# Side-chain recognition between a minibinder and citrate lyase acyl carrier protein

The target is citrate lyase acyl carrier protein from Bacillota, or possibly one domain of it.

Target sequence: MEIKKAAVAGTMESSDVYVEIKPASDIAVQIESVVAQQFGEEIERVVRQVLEENGVKGAHVSLNDKGAVECVIRARVETAIRRGEGERDQ

Starting binder sequence: NKLEKYAKIFIKYLLKYLRKNPKISDKKLKKIVKSKVMKKIGGEESEILMVQMNAALKAVFDLYIDDLREEVKKENQ

Folding the sequences together gives this model.
């Protein structure tokens, strides 16, 4: 999949994550999280795994995590990918 | 895990309500079905699990709603 436009998914609410994705030539992931010191590496691994599973070769992704569990992170990143691909408008 | 179990139940109920009223708005559909699933979980679960579940159901809705509407649309053809 190719990221063609900037897109967002999620919310800033408790136990949610806000995800921003935009087109780029490389993969870069930036994470702000209330648990970044404890779980930052794990969160980044999950994000990179979702990008790889969706065949994304170029994107800049930033997350603002308010304590989301892994399945929420995965769902919000995948939604952002679909929106940035241009398959979904939002 | 409990989040996955209730996410599957949530998708099943979304389809049920979409089949009955395909024109229902996303906001109304999400509110009604989320409320029913949260009620089915009951009051015995911890407050943190209920907050996590609410976030999970909202994320699942946003991810799958377009696919679910398309499925129902095809069934009506």
């Amino acid at each position: 999949m190719e990221i063609k436009k900037a897109a967002v998914a999620g919310t800033m609410e408790s136990s949610d994550v806000y995800v921003e994705i935009k087109p780029a030539s490389d993969i870069a992931v930036q994470i702000e999280s209330v648990v970044a010191q404890q779980f930052g590496e794990e969160i980044e691994r999950v994000v990179r795994q979702v990008l790889e599973e969706n065949g994304v070769k170029g994107a800049h992704v930033s997350l603002n995590d308010k304590g989301a569990v892994e399945c929420v992170i995965r769902a919000r990143v995948e939604t952002a990918i679909r929106r940035g691909e241009g398959e979904r408008d939002q | 895990n409990k989040l996955e179990k209730y996410a599957k139940i949530f998708i099943k109920y979304l389809l049920k309500y979409l089949r009955k009223n395909p024109k229902i708005s996303d906001k109304k559909l999400k509110k009604i079905v989320k409320s029913k699933v949260m009620k089915k979980i009951g009051g015995e679960e911890s407050e943190i699990l209920m907050v996590q579940m609410n976030a999970a159901l909202k994320a699942v809705f946003d991810l799958y709603i377009d696919d679910l509407r398309e499925e129902v649309k095809k069934e009506n053809q």

Every structure and binding effect described here is computed rather than measured.

## Step 1: Glutamine in place of Ala59

Ala59, on the binder's third helix, rests against target Arg76. Once glutamine is introduced, the predicted interaction weakens sharply, and the starting design remains the reference, the best design so far. No reliable bound arrangement emerges, probably because this position has little room for a larger side chain.

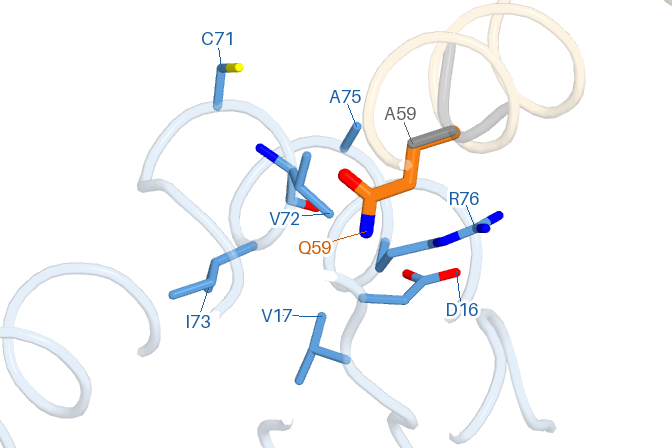
Glutamine (orange) in place of Ala59 (gray), overlaid on the reference pose near target Val72 and Arg76 (blue). Throughout, dashed lines are the polar contacts of just the one model drawn; some don't hold up in repeat predictions, and the text doesn't count them.

## Step 2: Arginine in place of Lys58, threonine of Asp62, tryptophan of Leu63

Binder Lys58 and Asp62 form salt bridges with target Glu13 and Arg76, respectively, while Leu63 lies against target Ala75, Glu78 and Arg82. The variant's predicted binding falls far short of the reference. Its placement is uncertain; lost charge and the bulky indole are both plausible causes.

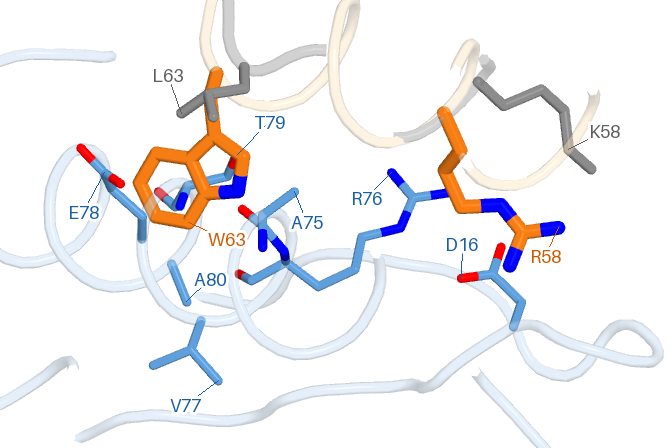
Binder Trp63 and Arg58 overlaid on the reference pose, with target Ala75, Arg76 and Glu78.

## Step 3: Lysine in place of Leu3, glutamate of Ala55 and Asp66

Leu3, on the binder's first helix, touches target Val69 and Cys71. Binder Ala55 meets target Ser15, and Asp66 pairs with target Arg88. For the binder carrying these mutations, modelled association is strongly disfavored relative to the reference. No dependable complex results, perhaps because longer, charged side chains replace two nonpolar contacts.

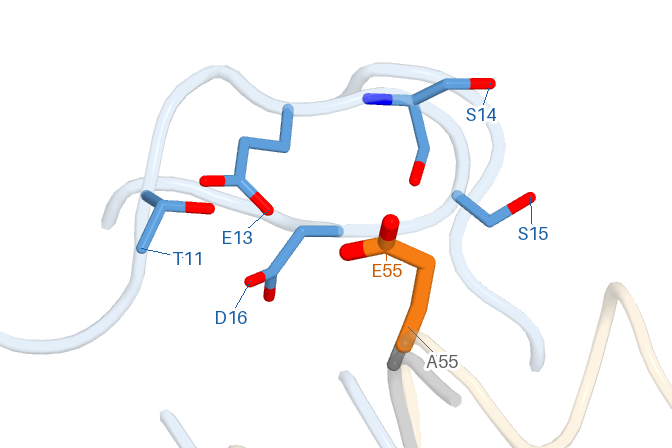
Binder Glu55 overlaid on the reference pose, with target Glu13, Ser15 and Asp16.

## Step 4: Phenylalanine in place of Leu3, lysine of Ala59, isoleucine of Leu63

These binder positions contact the target around Val69, Arg76 and Glu78, respectively. Once the mutations are introduced, the computed interaction weakens greatly, leaving no clear binding mode. Lysine may crowd and repel target Arg76, although its effect is not isolated.

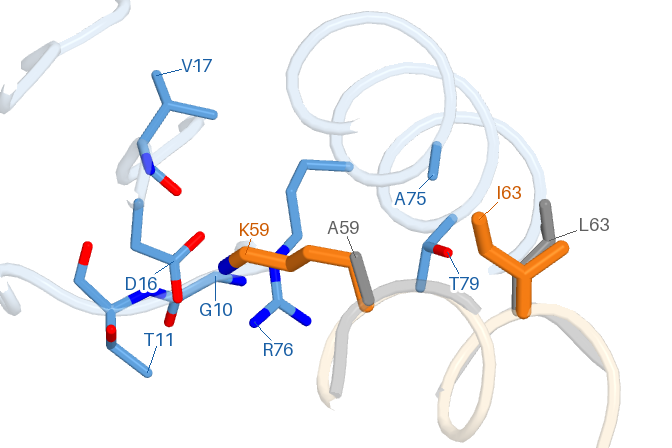
Binder Lys59 and Ile63 overlaid on the reference pose, with target Asp16, Arg76 and Thr79.

## Step 5: Phenylalanine in place of Leu3 and Leu63, methionine of Ala55

The binder's leucines cover patches around target Cys71 and Ala75, and its alanine adjoins target Ser15. This variant's predicted binding underperforms the reference by a wide margin. The binder cannot be placed reliably. All three replacements are nonpolar but larger, suggesting that shape matters beyond hydrophobicity.

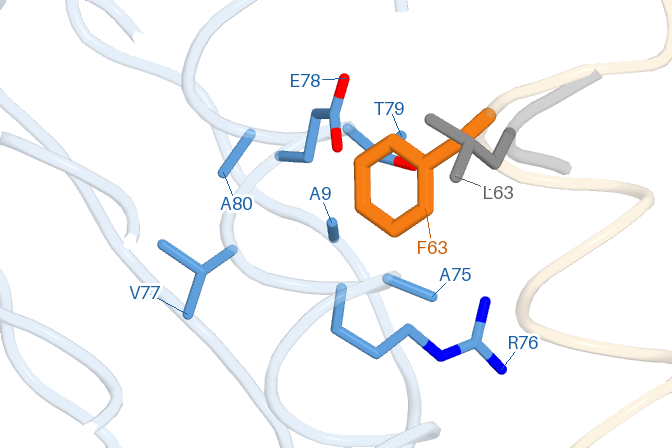
Binder Phe63 overlaid on the reference pose, with target Ala75, Glu78 and Thr79.

## Step 6: Tyrosine in place of Gln52, phenylalanine of Ala56, histidine of Leu63

Binder Gln52 leans on target Val69, Ala56 grazes target Val72, and Leu63 sits against the target helix bearing Glu78. With these mutations, predicted association is heavily disfavored relative to the reference. The bound geometry is unresolved; three rings on one helix may prevent close approach.

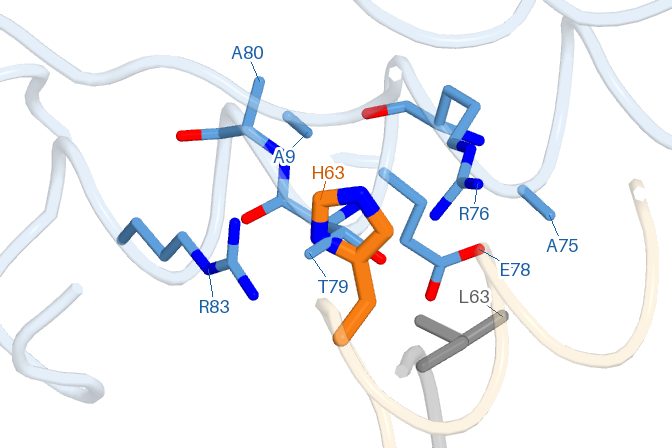
Binder His63 overlaid on the reference pose, with target Ala75, Glu78 and Thr79.

## Step 7: Threonine in place of Asp62

Binder Asp62, the partner of target Arg76, now changes alone. Once threonine is introduced, the predicted interaction weakens severely, with no trustworthy pose. A neutral side chain cannot keep the salt bridge, which likely explains the loss. This mutation could by itself account for step 2.

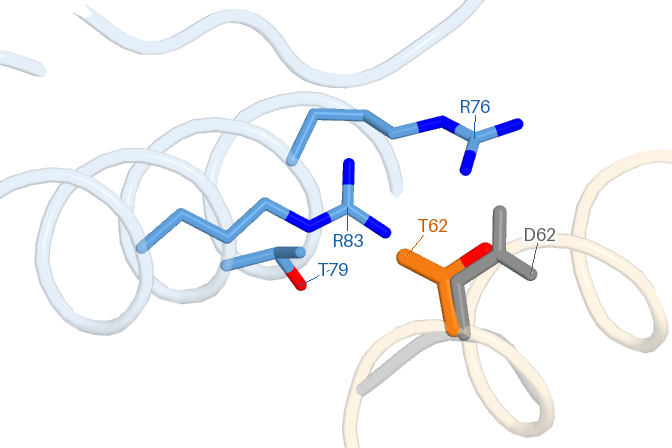
Binder Thr62 overlaid on the reference pose, with target Arg76, Thr79 and Arg83.

## Step 8: Tyrosine in place of Leu3

Binder Leu3 contacts target Val69 and Cys71. The tyrosine variant's predicted binding outperforms the reference, and it becomes the new reference. Tyr3 lies against target Cys71, while binder Ala59 gains contact with target Val72. The ring may suit this nonpolar patch and subtly reseat the binder.

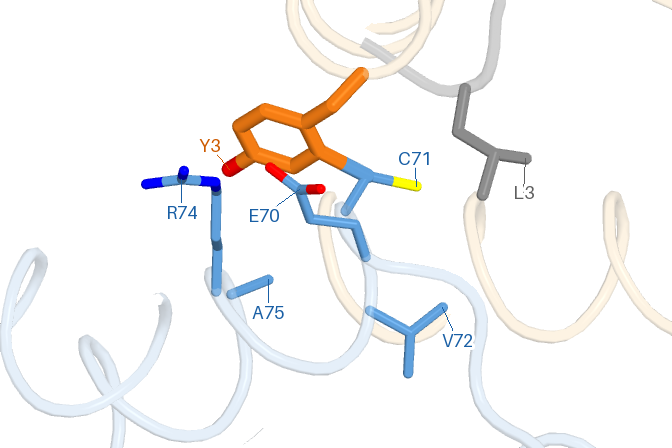
Binder Tyr3 near target Cys71 and Val72, with the earlier leucine superimposed.

## Step 9: Asparagine in place of Lys58

Lys58, on the binder's third helix, forms a salt bridge with target Glu13. For the binder carrying asparagine, predicted association is strongly favored over the reference, and the mutation is carried forward. The bridge disappears, and Asn58 only brushes target Arg76. Removing a positive charge near that arginine may outweigh the lost ion pair.

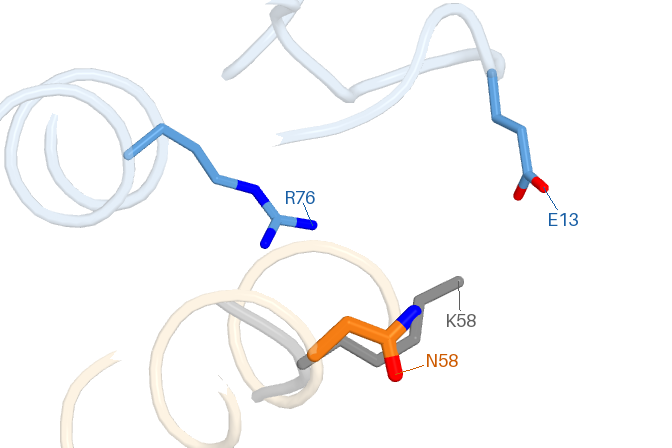
Asparagine in place of Lys58, with target Glu13 and Arg76.

## Step 10: Leucine in place of Ile11

Ile11, on the binder's first helix, makes no lasting target contact. Once leucine is introduced, the modelled interaction persists essentially unaltered, and the reference keeps isoleucine. Leucine also stays off the target, as befits a conservative exchange outside the interface.

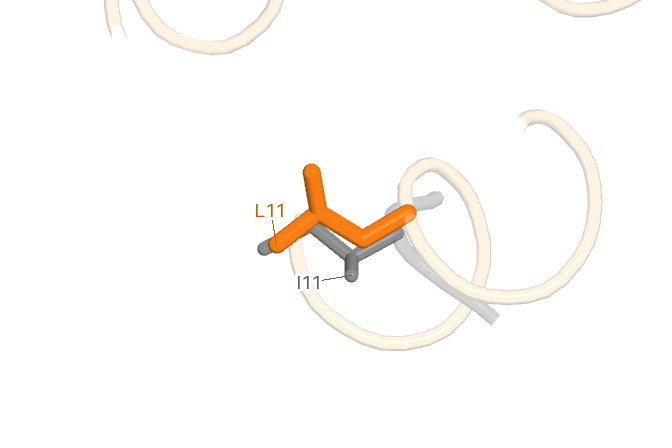
Leucine in place of Ile11, with no target residue close enough to show.

## Step 11: Isoleucine in place of Tyr3, tryptophan of Gln52 and Asp67

In the current reference, Tyr3 touches target Val69 and Cys71, Gln52 meets target Val69, and Asp67 pairs with target Arg82. The variant's computed binding greatly underperforms the reference.

Trp52 still reaches target Val69, but Ile3 only skims its patch and Trp67 has no steady partner. Binder Ala59 loses target Val72, and backbone hydrogen bonds linking binder Asp62 and Leu63 to target Arg88 vanish. Looser packing and the missing salt bridge probably both contribute.

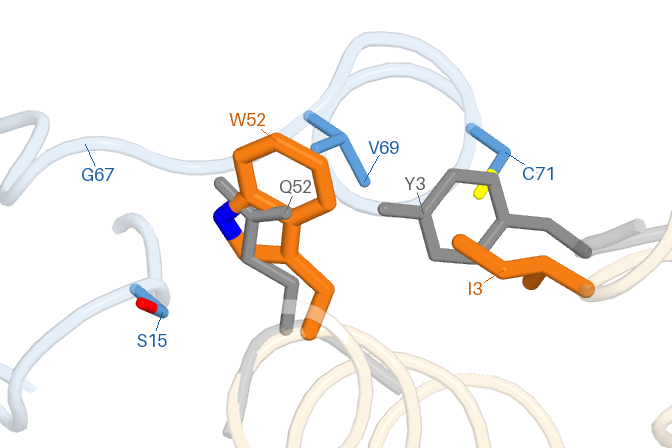
Binder Trp52 and Ile3, with target Ser15, Val69 and Cys71.

## Step 12: Alanine in place of Val33, phenylalanine of Leu49, leucine of Ala56

Binder Val33 (second helix) and Leu49 (third helix) lack stable target contacts, while Ala56 scarcely reaches target Cys71 and Val72. For the binder carrying all three mutations, predicted association is favored over the reference, which it replaces.

Leu56 now packs against both target residues, although binder Ala59 loses target Val72. Ala33 and Phe49 remain out of contact. Leucine filling a nonpolar gap is a plausible explanation, but no variant tests it alone.

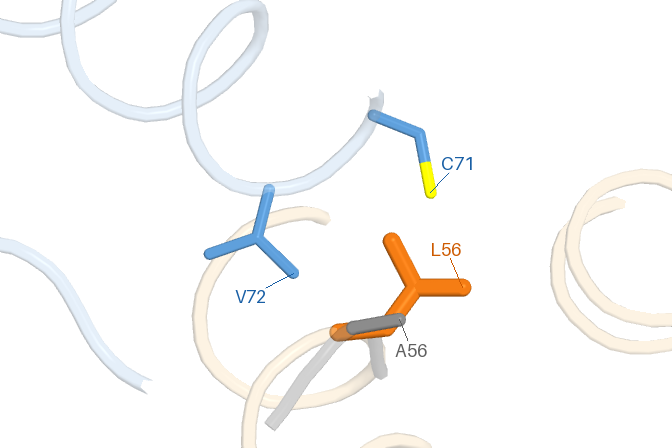
Leucine in place of Ala56, with target Cys71 and Val72.

## Step 13: Glutamate in place of Asp62

Binder Asp62 pairs with target Arg76. Once glutamate is introduced, the predicted interaction stays about the same, and the reference is retained. Glu62 keeps that bridge, adding another to target Arg83 and a backbone hydrogen bond to target Arg88, while binder Val51 loses target Ser14. Together with step 7, this suggests that charge matters more here than length.

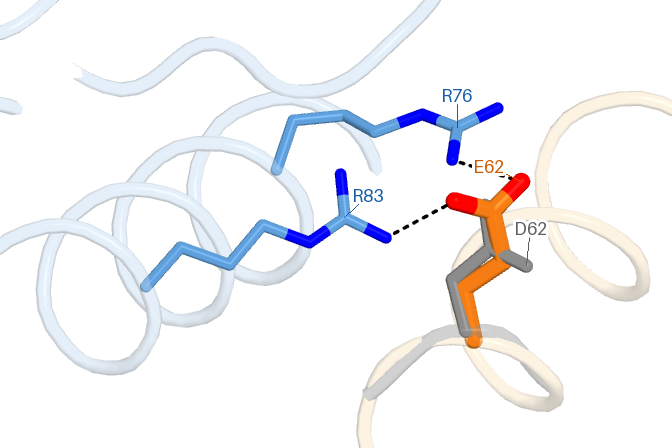
Glutamate in place of Asp62, with target Arg76 and Arg83.

## Step 14: Alanine in place of Gln52

Binder Gln52 rests on Val69 in a target loop. The alanine variant's predicted binding underperforms the reference. Ala52 makes only glancing contact with target Ser15, Val69 and Val72, and binder Val51 loses target Ser14. A methyl group seems too short to pack here.

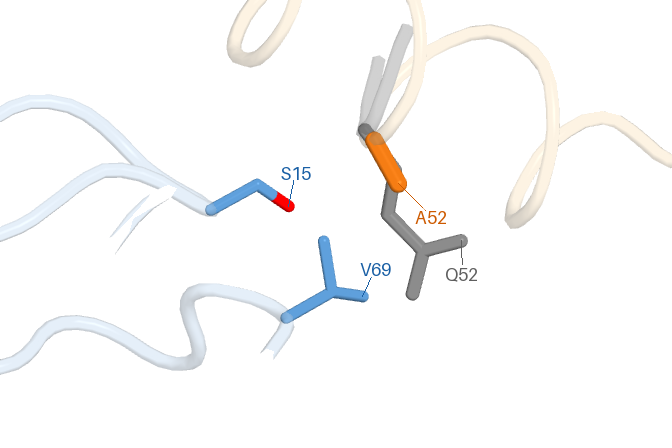
Alanine in place of Gln52, with target Ser15 and Val69.

## Step 15: Tyrosine in place of Asp67

Binder Asp67 forms an ion pair with target Arg82. For the binder carrying tyrosine, modelled association is disfavored relative to the reference. The ring finds no lasting contact, so apparently nothing compensates for the lost pair.

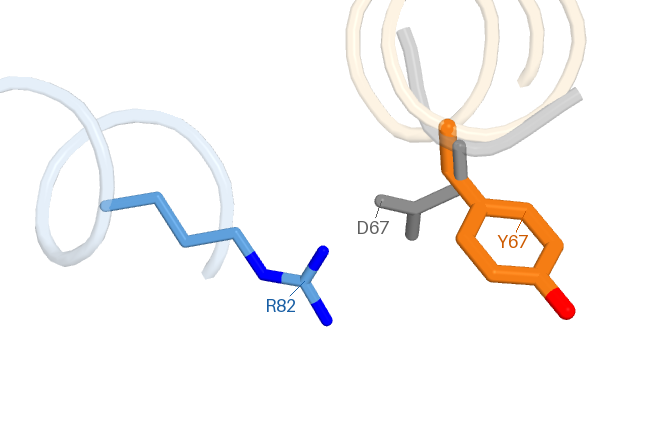
Tyrosine in place of Asp67, with target Arg82.

## Step 16: Proline in place of Leu63

Binder Leu63 nestles against target Ala75, Glu78 and Arg82. Once proline is introduced, the predicted interaction weakens drastically, and the complex is poorly defined. Proline lacks leucine's reach and a backbone hydrogen-bond donor, so it may disturb both the packing and the third helix.

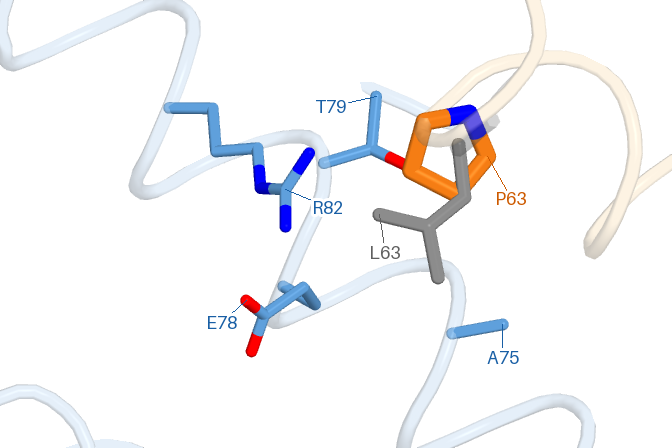
Proline in place of Leu63, with target Ala75, Glu78, Thr79 and Arg82.

## Step 17: Phenylalanine in place of Tyr3, valine of Ala59, threonine of Asp67

Binder Tyr3 covers target Val69 and Cys71, Ala59 abuts target Arg76, and Asp67 bridges to target Arg82. The variant's computed binding falls far below the reference, with no convincing arrangement. Crowding at position 59 and lost charge at 67 would fit steps 1 and 15, though the effects cannot be separated.

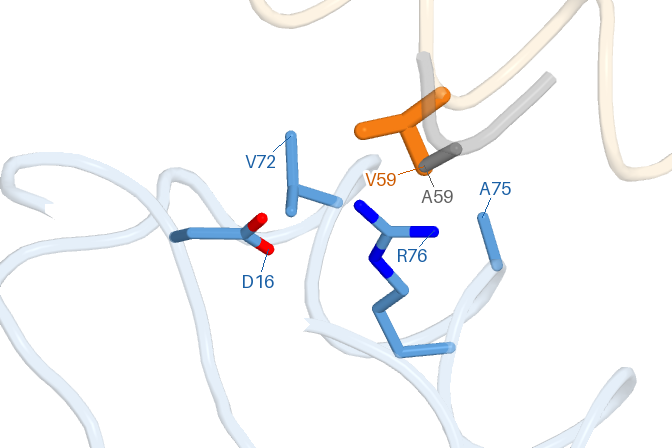
Valine in place of Ala59, with target Asp16, Val72, Ala75 and Arg76.

## Step 18: Asparagine in place of Leu63

Binder Leu63 presents a nonpolar surface to target Ala75, Glu78 and Arg82. For the binder carrying asparagine, predicted association is strongly disfavored relative to the reference. Asn63 touches target Glu78, hydrogen-bonds to it and to target Thr79, and makes a backbone hydrogen bond with target Arg82. These bonds probably cannot repay the lost hydrophobic packing and the cost of stripping water from an amide.

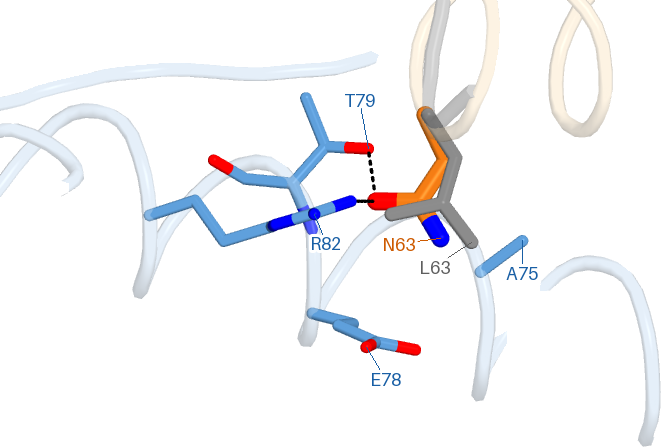
Asparagine in place of Leu63, with target Ala75, Glu78, Thr79 and Arg82.

## What the target wants from a binder

The best design is that of step 12, predicted to bind far better than the start. It carries Tyr3, Ala33, Phe49, Leu56 and Asn58.

Final binder sequence: NKYEKYAKIFIKYLLKYLRKNPKISDKKLKKIAKSKVMKKIGGEESEIFMVQMNALLNAVFDLYIDDLREEVKKENQ

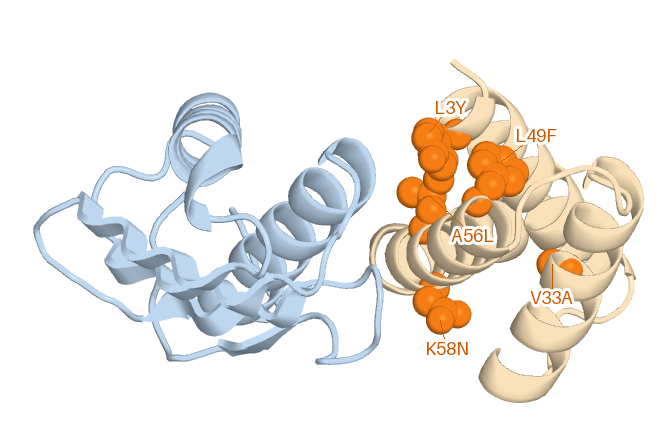
The final complex, with the target pale blue, the binder pale orange and side chains that differ from the start as orange spheres.

The predictions favor an interface carried by the binder's third helix, assisted by Tyr3. Binder Tyr3, Gln52 and Leu56 cover the target's nonpolar patch of Val69, Cys71 and Val72, while binder Val51 and Ala55 meet the target loop from Ser14 to Asp16. The favored binder keeps a small alanine at 59, an aliphatic leucine at 63, and acidic side chains at 62 and 67 facing target Arg76 and Arg82. At 58, neutral asparagine is preferred to lysine.

The predictions argue against enlarging binder Ala59, trimming Gln52 to alanine, removing either acid, or putting proline or asparagine at 63. They also suggest that additional polar contacts are no substitute for a well-fitted nonpolar side chain.